# Side-chain chemistry at a minibinder–transposase interface

The site on this Pseudomonadota transposase posed a mixed chemical problem. Its helices set charged side chains close beside hydrophobic and aromatic ones, while a strand near the end of the chain offered backbone groups for hydrogen bonding. A 73-residue minibinder had to accommodate both surfaces with one small fold.

Target sequence, possibly a single domain of the protein: MKVTTIGIDLAKNVFQLHGVNAQGKIVLKKQLRREAMLMFFVNLPPCCIGMEACGCSHYWARKLRSLGHDVKLMAPQFVKPYVKTNKNDEADAEAICEAVMRPNMRFVPVKTEEQQSILAQGLRIKLIVN

Starting binder: DNEDDPRVAIIDIVPFDADHWELTLRKGGRIIMIGLISNRRFYAVQRAARRSKHAALRVVLRIRREYWREVNQ

Structure prediction before any mutation:
Amino acid sequence: MKVTTIGIDLAKNVFQLHGVNAQGKIVLKKQLRREAMLMFFVNLPPCCIGMEACGCSHYWARKLRSLGHDVKLMAPQFVKPYVKTNKNDEADAEAICEAVMRPNMRFVPVKTEEQQSILAQGLRIKLIVN
Amino acid sequence: DNEDDPRVAIIDIVPFDADHWELTLRKGGRIIMIGLISNRRFYAVQRAARRSKHAALRVVLRIRREYWREVNQ
């Protein structure tokens, strides 16, 4: 079934994903290393993605938006009422997914790259692939 | 040098933090790989790039395949 909304809990080493379809049925529960998380979204059809606003979430939101997804950030105090159990990564991701779908939820603007940091040197290679 | 040409591939690697680099691979203007790679993987790409641009691309495509498998388990 096609996922339409994903809540992502941005833990220290691993990210928890909780996804539902258009009917609200759970169709995705997945834990991903932060290093590979964006690769999951490269070929995923555009969907709504919720995350709690924190220092690191703005980076992830910008990258997910660059892949075509509709990304919304929420202050943690507005997500907390949706947590059904004591804190754990699956419950937090489910709560984020629930909260992002609420009609009157207040969203935090995603900061631009210029507002957070200046990029340093790296490596760029351009080539023709025959 | 049209970056939207379907034959054009662009590898971009920029610093993320002390231990990781952000890797993006574009082909025909579309992102086909994005992720964080370790210093070890970055050095492997650099070493390959000293040999040729295609060698660097082969390393990046290997990493892409590994990450794709990981996220589709």

All structures and effects on binding described here were computed, not measured. In the starting model, the binder's first strand paired with the target's terminal strand, and its sheet and second helix lay against the target's helices. Each mutation was made in the current lead, the best binder up to that point, and compared with it.

Trial 1. E22R seemed to diminish predicted affinity severely. The glutamate, on the binder's second strand, had hydrogen-bonded to target Y59 and formed a salt bridge with K63, packing against both. With arginine, the binder could not be placed reliably, plausibly because a longer, positive side chain suited the space beside that lysine poorly. The starting design remained the current lead.

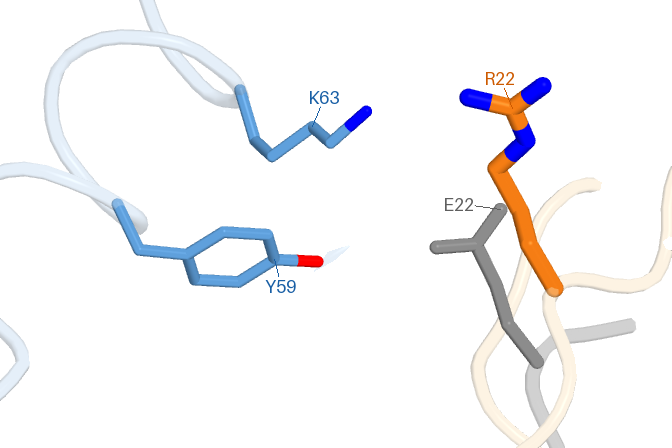
E22R, with the old side chain in gray, the new one in orange, and target Y59 and K63 in blue. The close-ups each come from a single predicted structure, whose polar contacts are dashed; some don't hold up in repeat predictions, and the text doesn't count them.

Trial 2. With D17E swapped in, the design ended up a stronger predicted binder and became the current lead. Both acids formed a salt bridge from the first strand to target R34. Glutamate's extra methylene may have allowed a more comfortable geometry, although the contacts alone did not explain the gain.

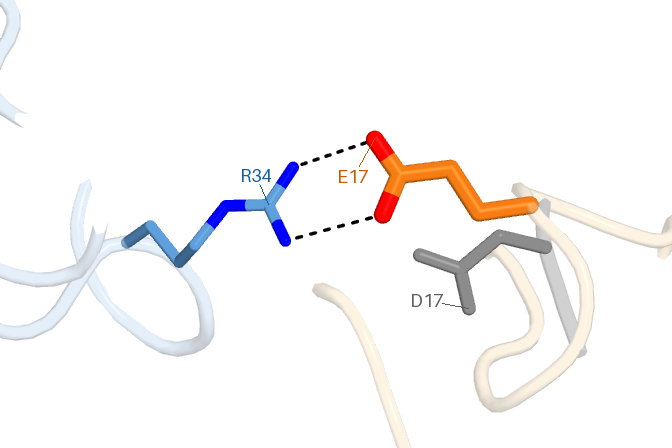
D17E beside target R34.

Trial 3. With V71Y, affinity was expected to decrease sharply, and valine was kept. Near the end of the second helix, it had nestled among target L32, A36, M39 and F40, its backbone hydrogen-bonded to K30. Tyrosine retained only the F40 contact, and the binder's third strand lost packing against target M39 and L67. The ring was probably too large for this hydrophobic niche.

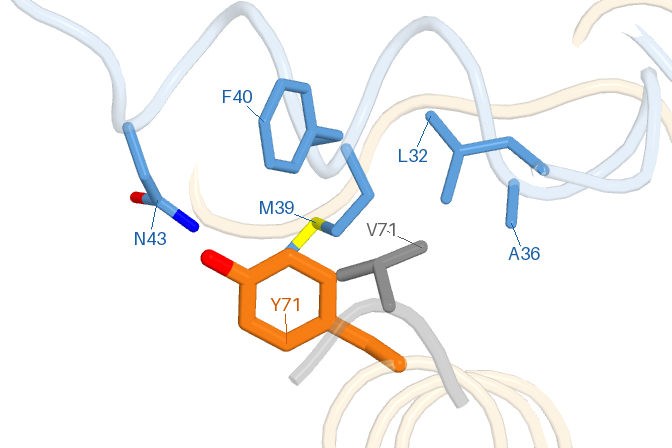
V71Y among target L32, A36, M39, F40 and N43.

Trial 4. Y67V appeared to cut modelled affinity drastically and was dropped. The tyrosine, also on the second helix, had lain across target E35, A36 and M39. The variant had no dependable placement on the target, suggesting that a short, branched side chain could not cover the same surface.

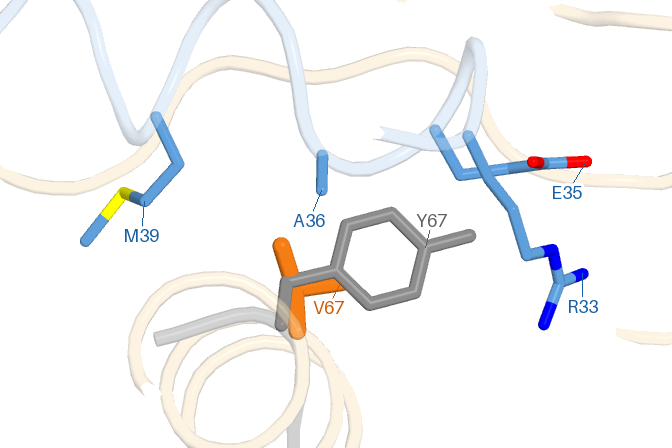
Y67V with target R33, E35, A36 and M39.

Trial 5. Swapping in F16G gave a stronger binder in the prediction, and it joined D17E in the current lead. The first-strand phenylalanine had rested against target Y59, which glycine only grazed. However, binder E17 now packed against target Y59 and W60, and binder H20 against target R34, while some packing on target L67 and E35 disappeared. Removing the ring may have let its neighbors settle closer.

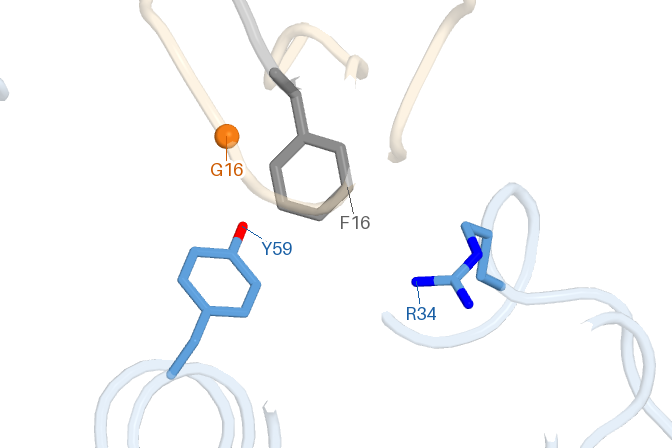
F16G near target R34 and Y59.

Trial 6. For E70F, the forecast was a steep fall in affinity, so glutamate stayed. From the second helix it had packed against target L32, R33 and A36, holding R33 by both a salt bridge and a hydrogen bond to its backbone. Phenylalanine, capable of neither polar interaction, merely brushed target K30. Binder Y67 also lost its packing against target A36 and M39.

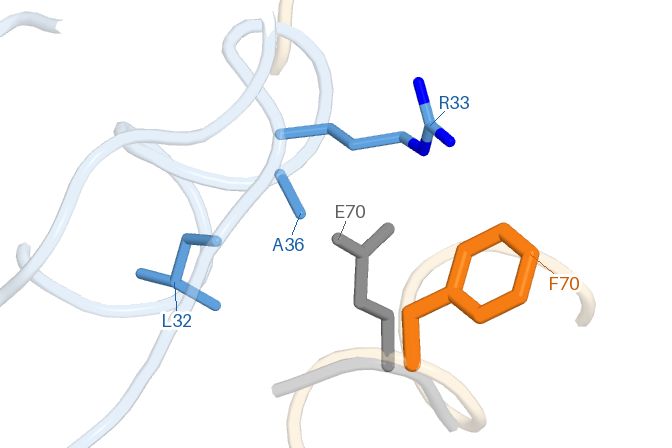
E70F with target L32, R33 and A36.

Trial 7. L36E seemed to weaken computed affinity greatly and was not kept. The third-strand leucine had packed against target W60 and paired its backbone with target E35. Glutamate preserved both contacts and added others, including a salt bridge to target R34 and a hydrogen bond to Y59. Meanwhile, binder E17 left target R34 and W60 for R62. The two acids may have competed, and burying a charge may have cost more than the new contacts repaid.

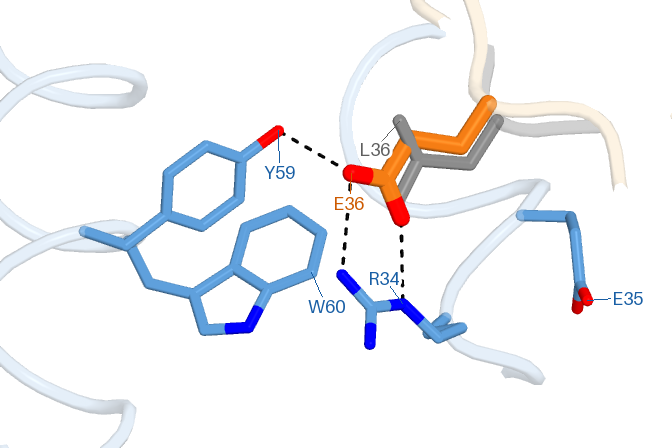
L36E among target R34, E35, Y59 and W60.

Trial 8. With H54R in place, the design was predicted to bind much like the current lead, which stayed unchanged. On the second helix, arginine preserved histidine's hydrogen bond to the backbone of target I128 but lost its packing against L127. A salt bridge from binder E66 to target R33 also disappeared, apparently at little cost.

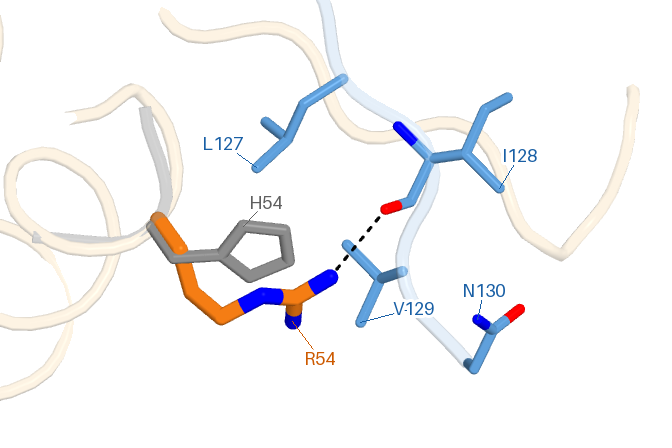
H54R beside target L127, I128, V129 and N130.

Trial 9. With A9S, affinity was expected to increase, and the mutation was carried forward. The first-strand alanine had paired its backbone with target L127, whereas serine paired with V129, displacing binder R7. Binder I11 took over target L127, and binder E3 switched its salt bridge from target R124 to K126. The strand register, meaning which residues face each other, had slipped by two. This pairing may have fitted better, though why serine favored it was unclear.

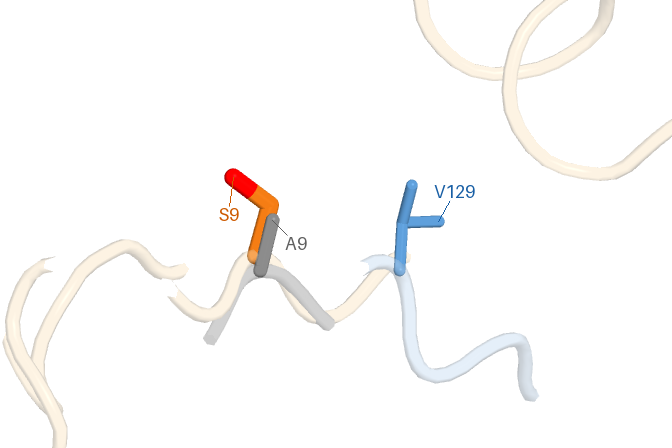
A9S near target V129, with the old binder superimposed on the new pose.

Trial 10. E3K appeared to leave predicted affinity about intact and was not adopted. Reversing this loop residue's charge removed its salt bridge to target K126 and left it without a consistent partner, while binder W21 gained packing against target L123. A salt bridge from a presumably flexible loop may have been worth little.

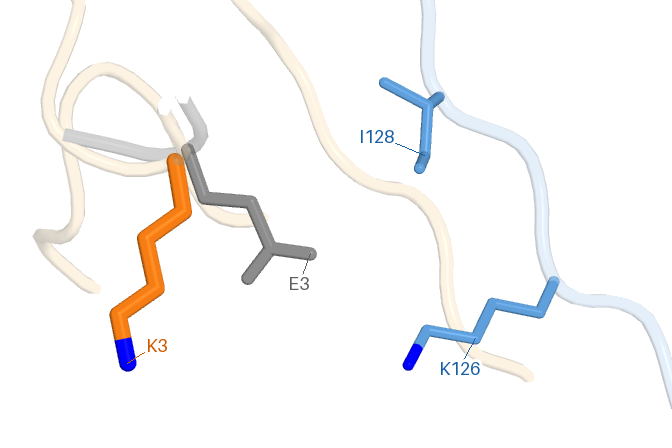
E3K with target K126 and I128.

Trial 11. Swapping in Q46R left modelled binding about level, and the current lead stood. Both side chains leaned from the first helix onto target I125, probably through the hydrocarbon stem they share. Elsewhere, binder W21 gained contact with target L123, and binder L36 lost contact with target Y59.

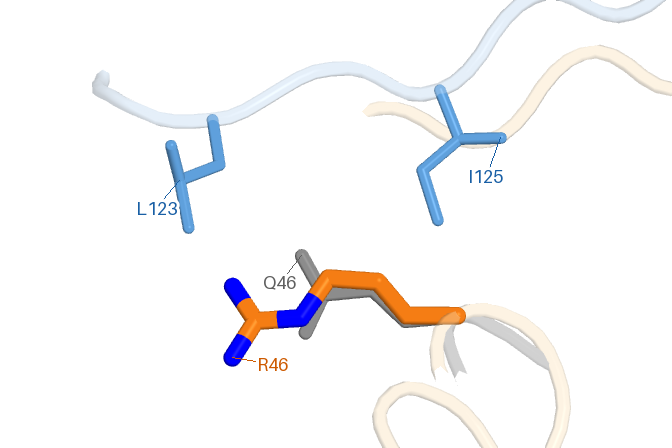
Q46R beside target L123 and I125.

Trial 12. With E22D, affinity was predicted to drop heavily, so glutamate was retained. Aspartate still made the hydrogen bond to target Y59 and the salt bridge to K63, but packed against Y59 instead of K63, and the first strand slid back toward its original register. Reaching the same partners with a shorter side chain may have pulled the binder out of position. Together with E22R, this suggested that both length and charge mattered.

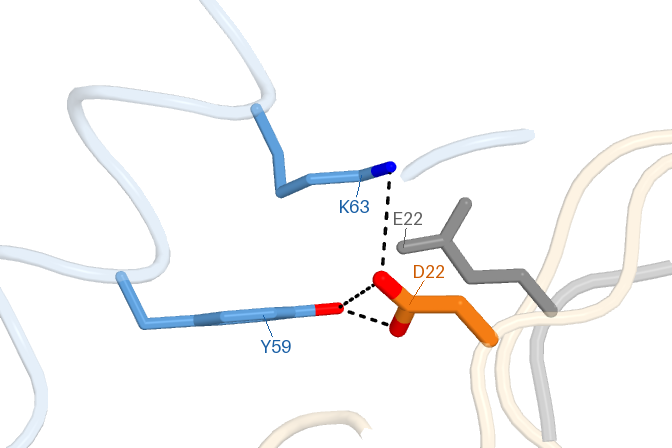
E22D with target Y59 and K63.

Trial 13. I10M seemed to leave computed affinity essentially unchanged and was not carried forward. The first-strand isoleucine had packed against target K126, whereas methionine only skimmed K126, L127 and I128. Binder E3 and Q46 lost their contacts with target K126 and I125, respectively, while binder W21 reached target L123. Close packing at position 10 was apparently dispensable.

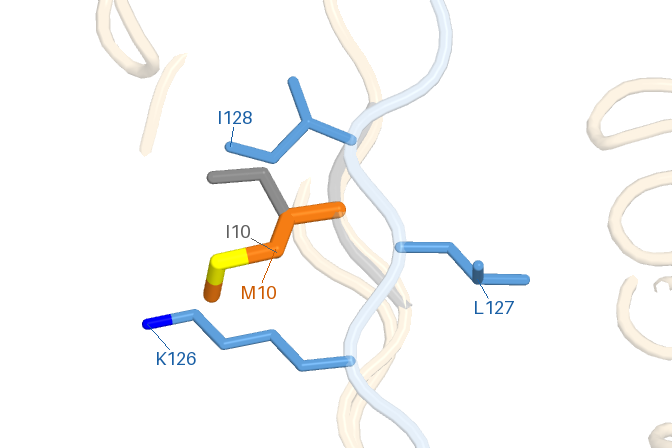
I10M along target K126, L127 and I128.

Trial 14. With Y67R swapped in, the design ended up a far weaker predicted binder and was set aside. Tyrosine's packing across target E35, A36 and M39 again gave way to an uncertain placement. Arginine offered length and a possible charge partner for target E35, yet fared poorly, as valine had, pointing to a need for the broad aromatic ring.

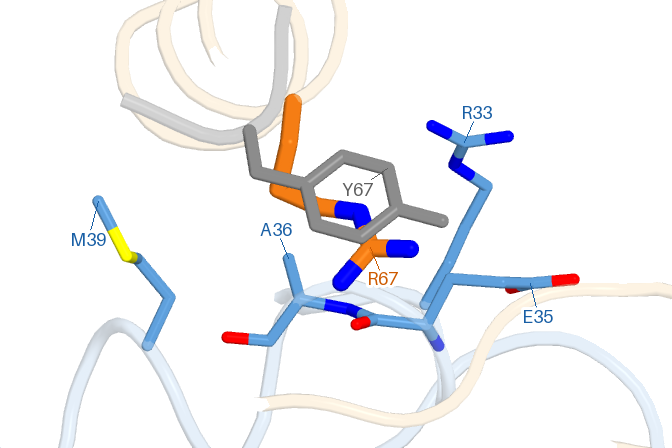
Y67R, overlaid on the earlier design's pose, with target R33, E35, A36 and M39.

Trial 15. For E70R, a large decrease in affinity was expected, and the current lead held. Glutamate's salt bridge and hydrogen bond to target R33 were replaced by a positive charge close to that arginine, a likely source of repulsion. The first strand also returned toward its earlier register.

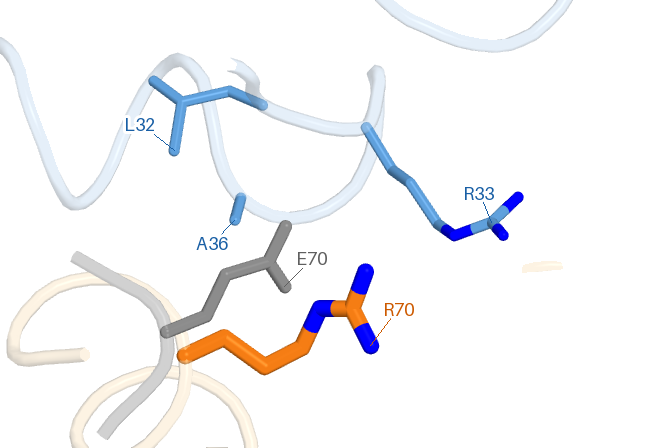
E70R near target L32, R33 and A36.

Trial 16. E70I appeared to diminish modelled affinity and was discarded. Isoleucine made only glancing contact with target K30, L32 and A36, and the strand pairing reverted again. Aromatic, basic and aliphatic replacements had all given up the polar grip on target R33, making that loss their likeliest shared weakness.

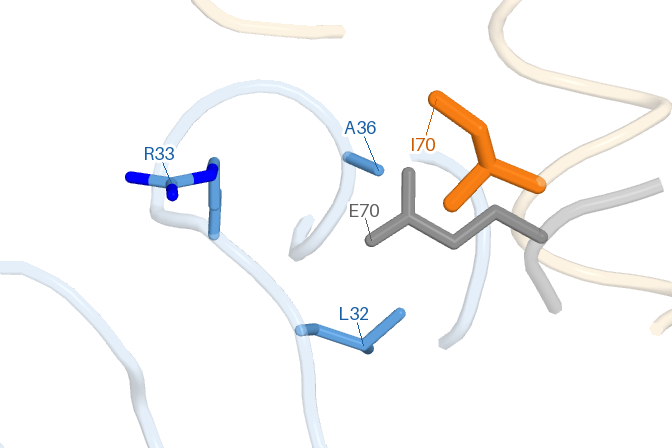
E70I beside target L32, R33 and A36.

Trial 17. Swapping in H20F produced a weaker binder in the prediction, so histidine stayed. On the second strand, it had packed against target R34 and E35 and hydrogen-bonded to E35. Phenylalanine packed against target R34 and Y59 without that bond, and binder E17 moved its salt bridge from target R34 to R62. Histidine's polar ring probably helped organize this charged patch.

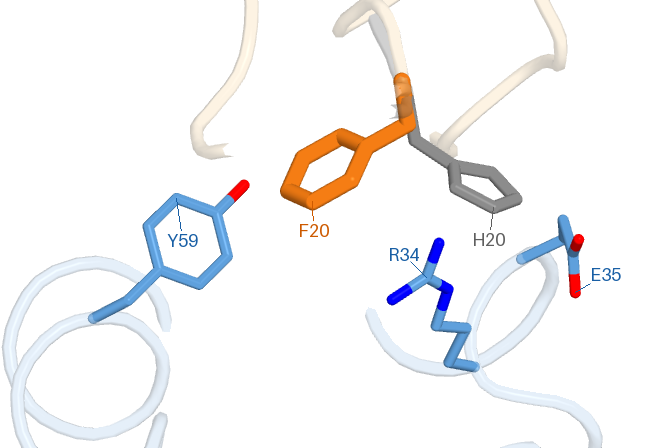
H20F among target R34, E35 and Y59.

The best design overall carried A9S + F16G + D17E. It was predicted to bind far better than the starting design, with a confidently modelled interface.

Final binder: DNEDDPRVSIIDIVPGEADHWELTLRKGGRIIMIGLISNRRFYAVQRAARRSKHAALRVVLRIRREYWREVNQ

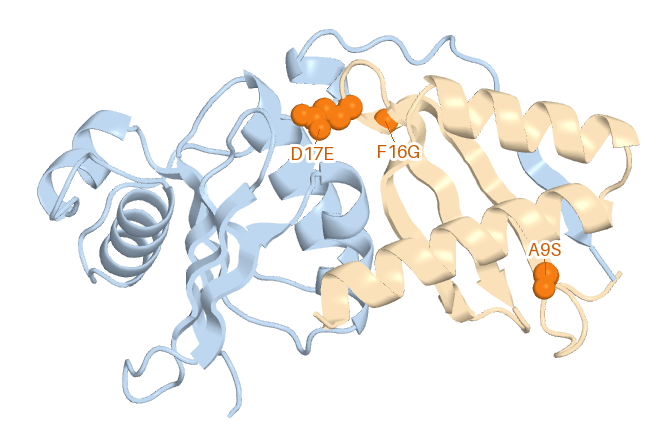
The whole final complex, with the target in pale blue, the binder in pale orange, and the side chains that differ from the start as orange spheres.

Against the target's charged helical surface, the predictions favored closely matched polar side chains: glutamate at binder position 17 for target R34, at 22 for target Y59 and K63, and at 70 for target R33, with histidine at 20 for target E35. For packing, they favored leucine at binder position 36 against target W60, tyrosine at 67 across target E35, A36 and M39, and a compact valine at 71 against target A36, M39 and F40. On the binder's first strand, they preferred glycine to phenylalanine at 16, and serine to alanine at 9, with binder S9, I11 and I13 paired to target V129, L127 and I125.

Binder positions 3, 10, 46 and 54 tolerated the replacements tried. The predictions argued against shortening or reversing the acid at 22, removing it at 70, losing the ring at 67, or giving up the hydrogen bond at 20. They also disfavored a bulky ring at 71 and an acid at 36, even though that acid made new contacts.